The target is a SnoaL-like domain from Enterobacterales: MSKETQIVIDALREIITNPQHEEEKIARYFSPDYQQQVDGKRLDYQGFIGHMALLKTLTSRMSLSVLAIAGDGNTVFTHHHVKVDKKSGQRSEIAVMARFTLASGRILRCDELTHLLVGELEDRDLGSRG

The starting nanobody, numbered sequentially along its chain, is: EVQVVESGGGLVQPGGSLRLSCAASGFSFSFKFVDIGWYRQAPGNQHERVAIIRSSGSTEYPDSVKGRFTISRDNAKNTGYLQMNSLKSEDTAVYYCATTIFLLGEVGVTYWGQGTQVTVSS

A model of the two together, with the target as the first chain:
């Protein structure tokens, strides 16, 4: 397991499984110049931090399963699943395919695609229409 | 407690206009992260999405209302709007506002209003 792949695993565990929003811990793994793109939606570092805080506010628990990870230099690919227990009592699970780009020992960029595995087929569509 | 409340419904003649408002309150986070959707349901029918405005500002409409309905938002007032012009009898329905926060990909949390009646009748 490369240093880069271990950084990505540790970062994913922090942002997904820590029930507290701890910005100091997130800053260990993510560059202040971080950019992300999820299903075509873009966020910078401050947007990402705000989104993580919101995620922890509206969920009671999340869990991570890493199915595959591979690294080549500063590029890391993951196939992972996230189970989400919402505070409403609803449960969802998504599959994530992600490419991480590292610089100076921190994640600089993440490009990912997601697919709903468990939950209302309309989780995204419910978000669009309610 | 998050609340979503629609207003602006009523009786209007064919060809008329109405403006619906969707007032949201009780969020512990900024309204700018919210997607706002308008839906309608007539008796005996499934509900239909008639407009969405995303947190990015982008909008979508089905062909049934495109060109007649316009969705907008005022994030400072935690409010969304649906301007309905050139109303037809088939637009008669209860109109619902929904606000959604996306958490991870397509996983989200949605808050629904109670609905406001729009009746288009001569």
């Amino acid at each position: 397991m490369s240093k880069e792949t271990q950084i990505v695993i540790d970062a994913l565990r922090e942002i997904i499984t820590n029930p507290q929003h701890e910005e100091e811990k997130i800053a260990r793994y993510f560059s202040p110049d971080y950019q992300q793109q999820v299903d075509g939606k873009r966020l910078d570092y401050q947007g990402f931090i705000g989104h993580m805080a919101l995620l922890k506010t509206l969920t009671s628990r999340m869990s991570l399963s890493v199915l595959a990870i591979a690294g080549d230099g500063n590029t890391v690919f993951t196939h992972h699943h996230v189970k989400v227990d919402k505070k409403s009592g609803q449960r969802s699970e998504i599959a994530v395919m992600a490419r991480f780009t590292l610089a100076s020992g921190r994640i600089l960029r993440c490009d990912e695609l997601t697919h709903l595995l468990v939950g209302e087929l309309e989780d995204r569509d419910l978000g669009s229409r309610g | 407690e998050v609340q979503v409340v629609e207003s602006g419904g009523g009786l209007v003649q064919p060809g008329g206009s109405l403006r619906l408002s969707c007032a949201a309150s009780g969020f512990s986070f900024s309204f700018k992260f919210v997607d706002i959707g308008w839906y309608r349901q007539a008796p005996g029918n499934q509900h239909e999405r008639v407009a969405i405005i995303r947190s990015s500002g982008s909008t979508e409409y089905p062909d049934s209302v495109k060109g007649r309905f316009t969705i907008s938002r005022d994030n400072a007032k935690n409010t969304g709007y649906l301007q309905m012009n050139s109303l037809k009898s088939e637009d008669t329905a209860v109109y619902y506002c929904a606000t959604t926060i996306f958490l991870l990909g397509e996983v989200g949390v949605t808050y629904w209003g109670q609905g406001t009646q729009v009746t288009v009748s001569s």

All effects described here are computed from the interfaces of predicted structures, and neither structures nor outcomes are measured.

In the L104E mutant, the predicted interaction with the target is weaker than in the starting design, our initial baseline. The binder's Leu104, in CDR3, rests against target Leu55, Val82 and Ile94, whereas the mutant cannot be placed reliably. These hydrophobic neighbors probably offer a carboxylate nothing to replace the water it must shed.

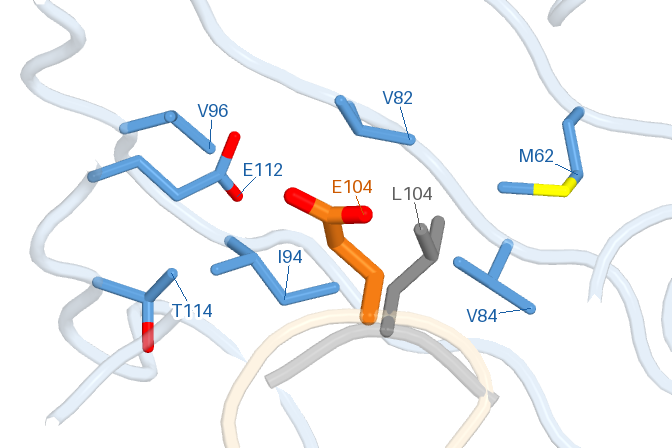
L104E, with the old side chain in gray, the new one in orange, and target residues including Val82 and Ile94 in blue. In every panel, a dashed line is a polar contact in that particular model; a bond that most other predictions lack is treated as absent in the text.

Per the model, L104H with E106G probably impairs recognition of the target. The pair removes both the leucine and the contact between CDR3's Glu106 and target Arg124, and no dependable pose emerges. A polar ring in a greasy site or a more flexible loop could be responsible, but the two substitutions cannot be separated.

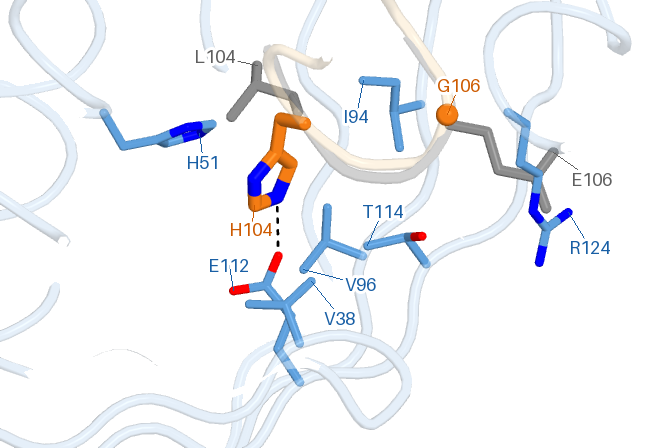
L104H and E106G, shown with target residues including His51, Ile94 and Arg124.

Consider E106V with Y111R, which tends to worsen predicted binding. In the baseline's CDR3, Glu106 meets target Arg124, while Tyr111 only grazes target Leu58. The mutant's placement is uncertain, so its contacts cannot tell us which substitution does the harm.

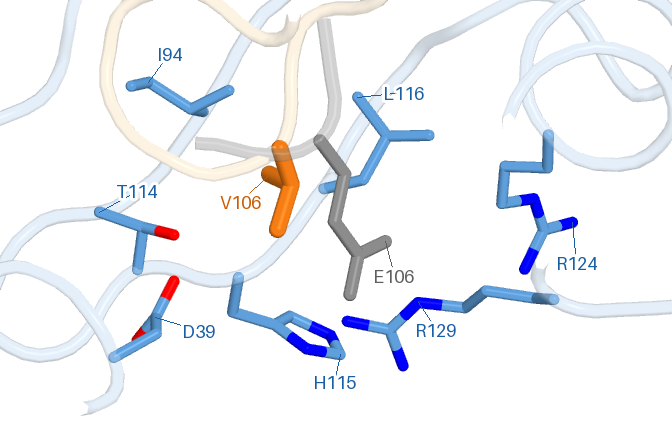
E106V, shown with target residues including Asp39, Thr114 and Arg124.

The combined F102W and E106K change helps modelled binding. The binder's Phe102 only skims the target, but in a shifted pose the larger Trp102 lies against target Asp123, Leu126 and Gly127. Binder position 106 trades its contact with target Arg124 for a salt bridge to Asp39, hydrogen bonds to the backbone and side chain of Thr114, and packing against Thr114 and Leu116. A broader ring and a complementary charge may both contribute. This double mutant becomes the baseline.

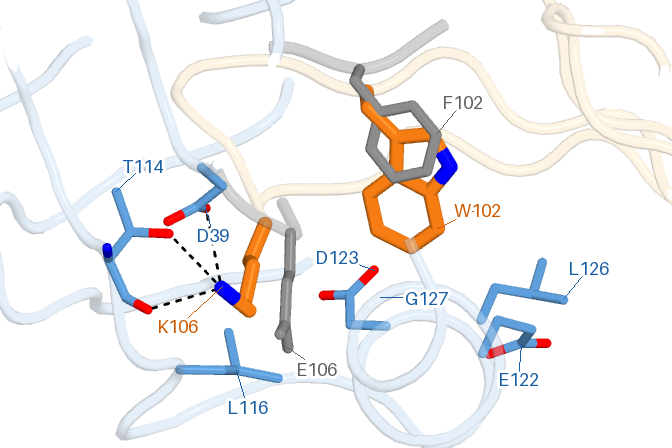
F102W and E106K, shown with target residues including Asp39, Thr114, Asp123 and Leu126.

In the G105D mutant, the computed interaction is greatly weakened. Gly105 of CDR3 sits just within reach of target Val38, Asp39 and Thr114, and with aspartate there the binder finds no convincing pose. Crowding is a plausible cause, perhaps compounded by repulsion from Asp39.

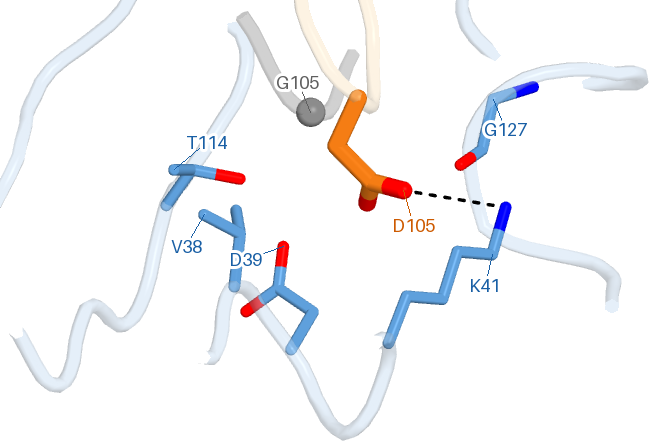
G105D, shown with target residues including Val38, Asp39 and Thr114.

Per the model, W102K probably impairs recognition severely. It removes the ring that lies against target Asp123, Leu126 and Gly127, leaving the binder's position unresolved. Even with an acidic residue nearby, a slender lysine seems a poor replacement for a broad aromatic surface.

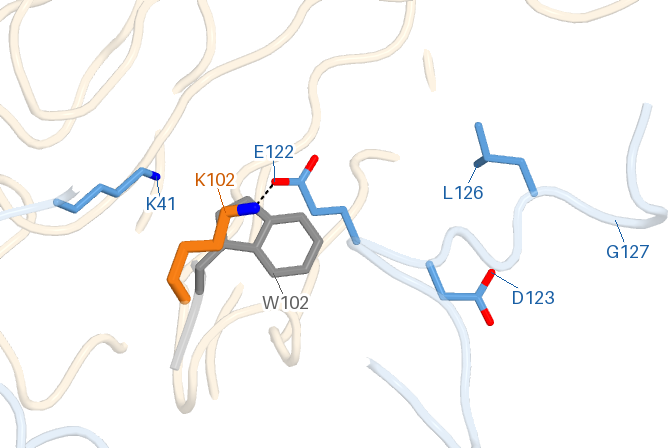
W102K, shown with target residues including Asp123, Leu126 and Gly127.

Consider L103E, which is expected to worsen binding sharply. Leu103 of CDR3 nestles against Leu54, Leu55 and Leu58 on a target helix. The mutant yields no trustworthy pose, likely because this leucine patch accommodates a charge poorly.

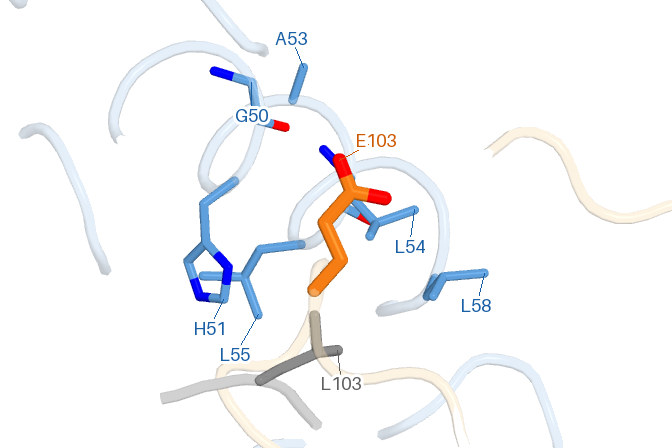
L103E laid onto the baseline's pose, with target residues including Leu54, Leu55 and Leu58.

The G108S change helps predicted binding. Like the glycine, Ser108 in CDR3 hydrogen-bonds through its backbone to target Lys86 and Asp123, and its hydroxyl adds a bond to Asp123. That gain apparently outweighs losses elsewhere, including a hydrogen bond from binder Arg49 to the backbone of target Asp125. Ser108 joins the baseline.

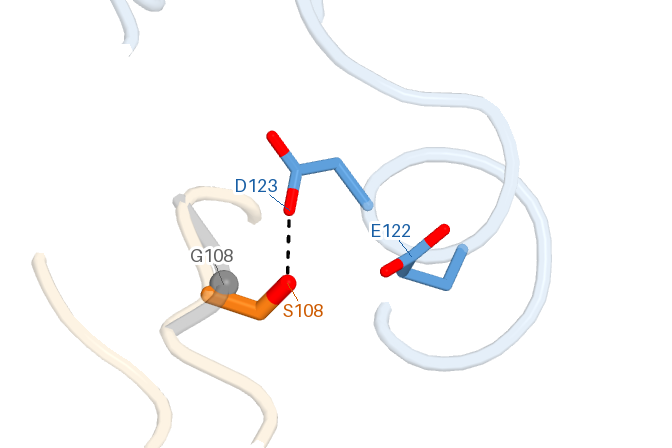
G108S, shown with target Glu122 and Asp123.

In the G105T mutant, the modelled interaction is weakened. Threonine makes contacts that glycine lacks, pressing against target Val38 and Asp39 and hydrogen-bonding to Asp39 and Thr114. However, a backbone hydrogen bond to target His51 passes from binder Leu104 to Leu103, and these leucines lose touch with target Leu55 and Leu54, respectively. New local bonds may not repay a disturbance to the neighbors.

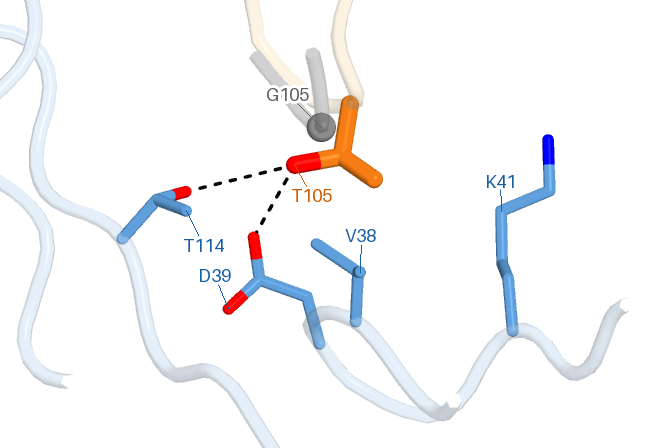
G105T, shown with target Val38, Asp39, Lys41 and Thr114.

Per the model, the reversion W102F probably impairs recognition. The baseline's Trp102 leans on target Gly127, whereas phenylalanine merely brushes target His51, and binder Lys106 loses a hydrogen bond to target Thr114. Because the lysine is retained, this mutant suggests that tryptophan contributes in its own right.

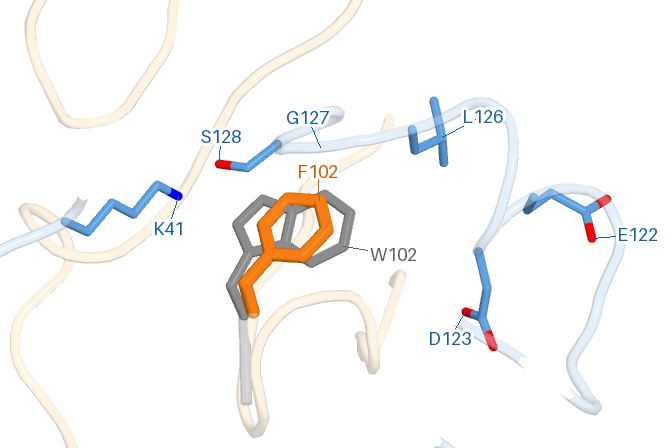
W102F, shown with target residues including Asp123, Leu126 and Gly127.

Consider L104T, which tends to make computed binding much worse. The baseline's Leu104 contacts target Leu55 and Ile94 and bonds through its backbone to His51, while the mutant has no reliable placement. Threonine is shorter and more polar than leucine, and together with the glutamate and histidine results it points to a need for hydrophobic bulk here.

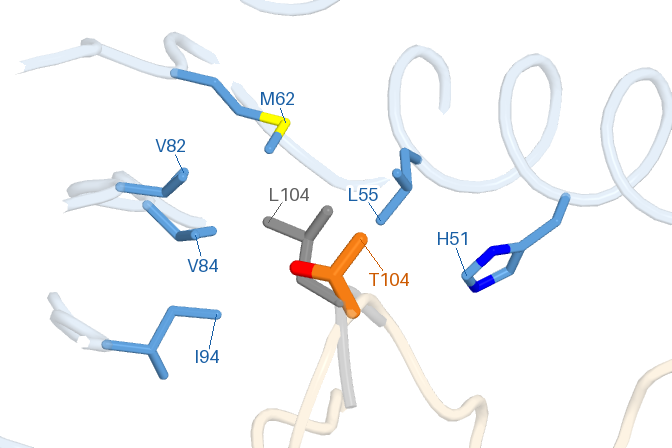
L104T, shown with target residues including His51, Leu55 and Ile94.

The F33Y change greatly helps predicted binding. Phe33 in CDR1 touches target Leu54, but the pose shifts so that Tyr33 lies against Leu43, Gly47 and His51 and hydrogen-bonds to the backbone and side chain of target Asp44. Binder Phe29 also gains target Gly50 and His51, and binder Asp35 forms a salt bridge with target Lys41, although CDR3 gives up some contact with target Leu58. The added hydroxyl plausibly anchors this arrangement. Tyr33 is carried into the baseline.

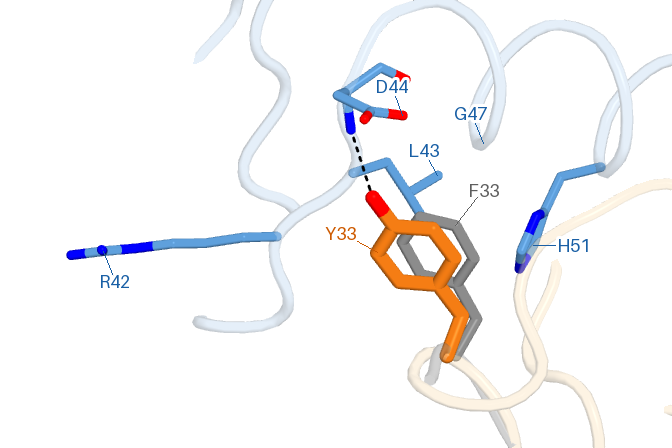
F33Y, with the old binder laid onto the new pose and target residues including Leu43, Asp44, Gly47 and His51.

In the V109T mutant, the predicted interaction is roughly preserved. Either side chain at this CDR3 position contacts target Leu58, so their similar shape may matter more than their polarity. Extra contacts elsewhere, such as binder Tyr33 with target Arg42, bring no clear benefit, and the baseline keeps valine.

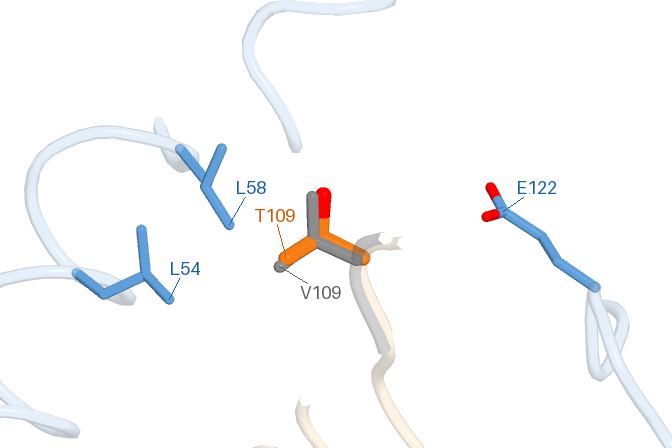
V109T, shown with target Leu54, Leu58 and Glu122.

Per the model, G105S probably impairs recognition substantially. Serine hydrogen-bonds to target Asp39, but the pose moves, separating binder Phe29 from target Gly50 and His51, and binder Tyr33 from target Leu43. With aspartate, threonine and serine all unfavorable, the loop may depend on glycine's small size or backbone freedom.

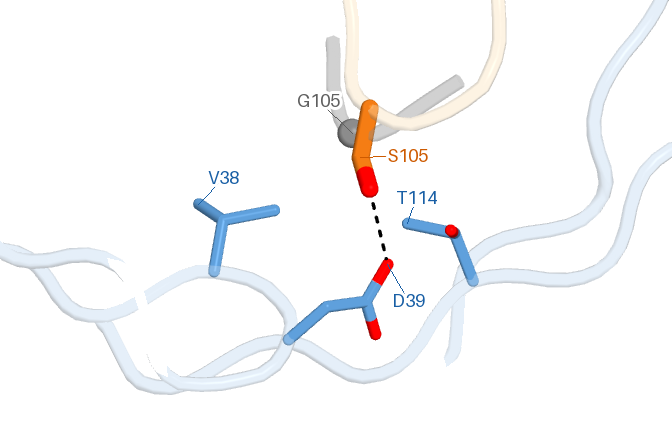
G105S, shown with target Val38, Asp39 and Thr114.

Consider Y33L, which is expected to worsen binding greatly. Leucine cannot reproduce tyrosine's hydrogen bonds to target Asp44 and scarcely reaches target Leu54. The pose shifts, breaking the salt bridge between binder Asp35 and target Lys41. Hydrophobicity alone appears insufficient here.

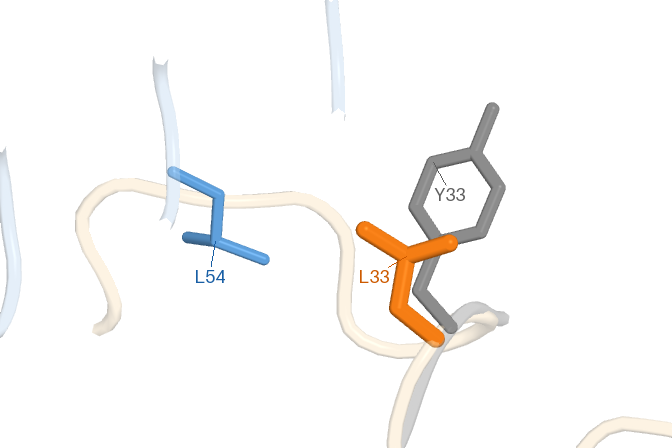
Y33L, with the old binder laid onto the new pose and target Leu54 drawn.

The combined Y33K and T110L change badly hurts modelled binding. In a different pose, binder Lys33 lies against target Leu54 without tyrosine's bonds to Asp44. In CDR3, Thr110's hydrogen bond to target Glu122 gives way to a leucine contact with target Leu58. Losing tyrosine could be enough, judging by Y33L, but the share due to T110L is unknown.

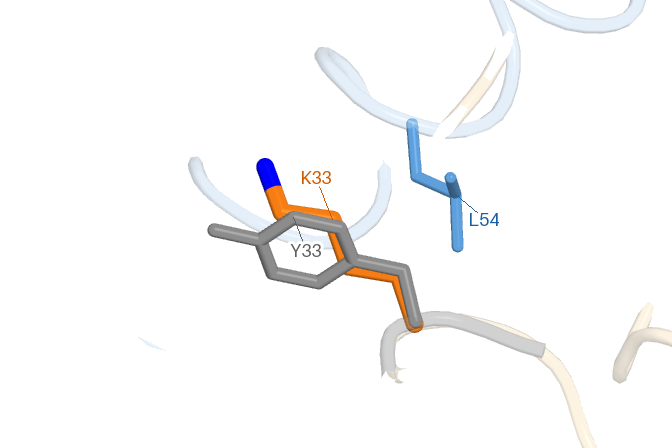
Y33K, with the old binder laid onto the new pose and target Leu54 drawn.

The best design overall carries F33Y, F102W, E106K and G108S, and is predicted to bind far better than the start: EVQVVESGGGLVQPGGSLRLSCAASGFSFSFKYVDIGWYRQAPGNQHERVAIIRSSGSTEYPDSVKGRFTISRDNAKNTGYLQMNSLKSEDTAVYYCATTIWLLGKVSVTYWGQGTQVTVSS

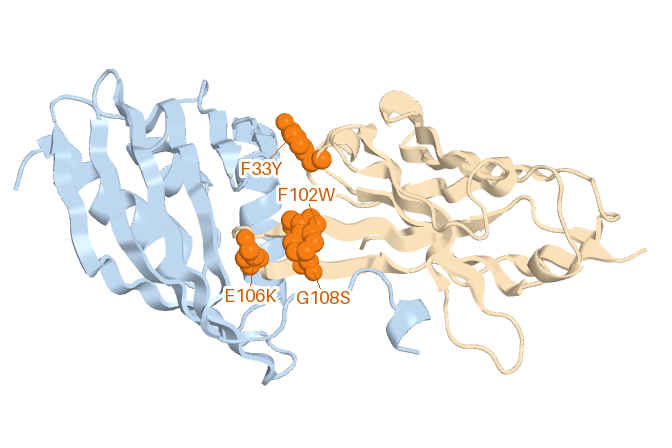
The final complex, with the target in pale blue, the binder in pale orange, and side chains that differ from the start as orange spheres.

Against this target, the predictions favor a hydrophobic CDR3 center supported by specific polar contacts. Binder Leu103 and Leu104 cover target His51, Leu55 and Ile94, while binder Phe29 and Ile101 meet target Leu54. In CDR1, position 33 does best with tyrosine, which offers a ring to target Leu43, Gly47 and His51 and a hydroxyl to Asp44, in a pose that pairs binder Asp35 with target Lys41.

At binder position 102 they favor the large ring of tryptophan, which ends up against target Lys41, Leu121 and Arg124. Lysine at 106 complements target Asp39 and Thr114, although its effect is never isolated. Serine at 108 supplies a small hydrogen-bonding side chain that, like binder Thr110, reaches target Glu122 in the final complex, and position 109 accepts valine or threonine.

The predictions disfavor a negative charge at binder position 103, polar residues at 104, lysine or phenylalanine at 102, and the loss of Tyr33. They also favor leaving position 105 as glycine, even when a side chain there would add hydrogen bonds.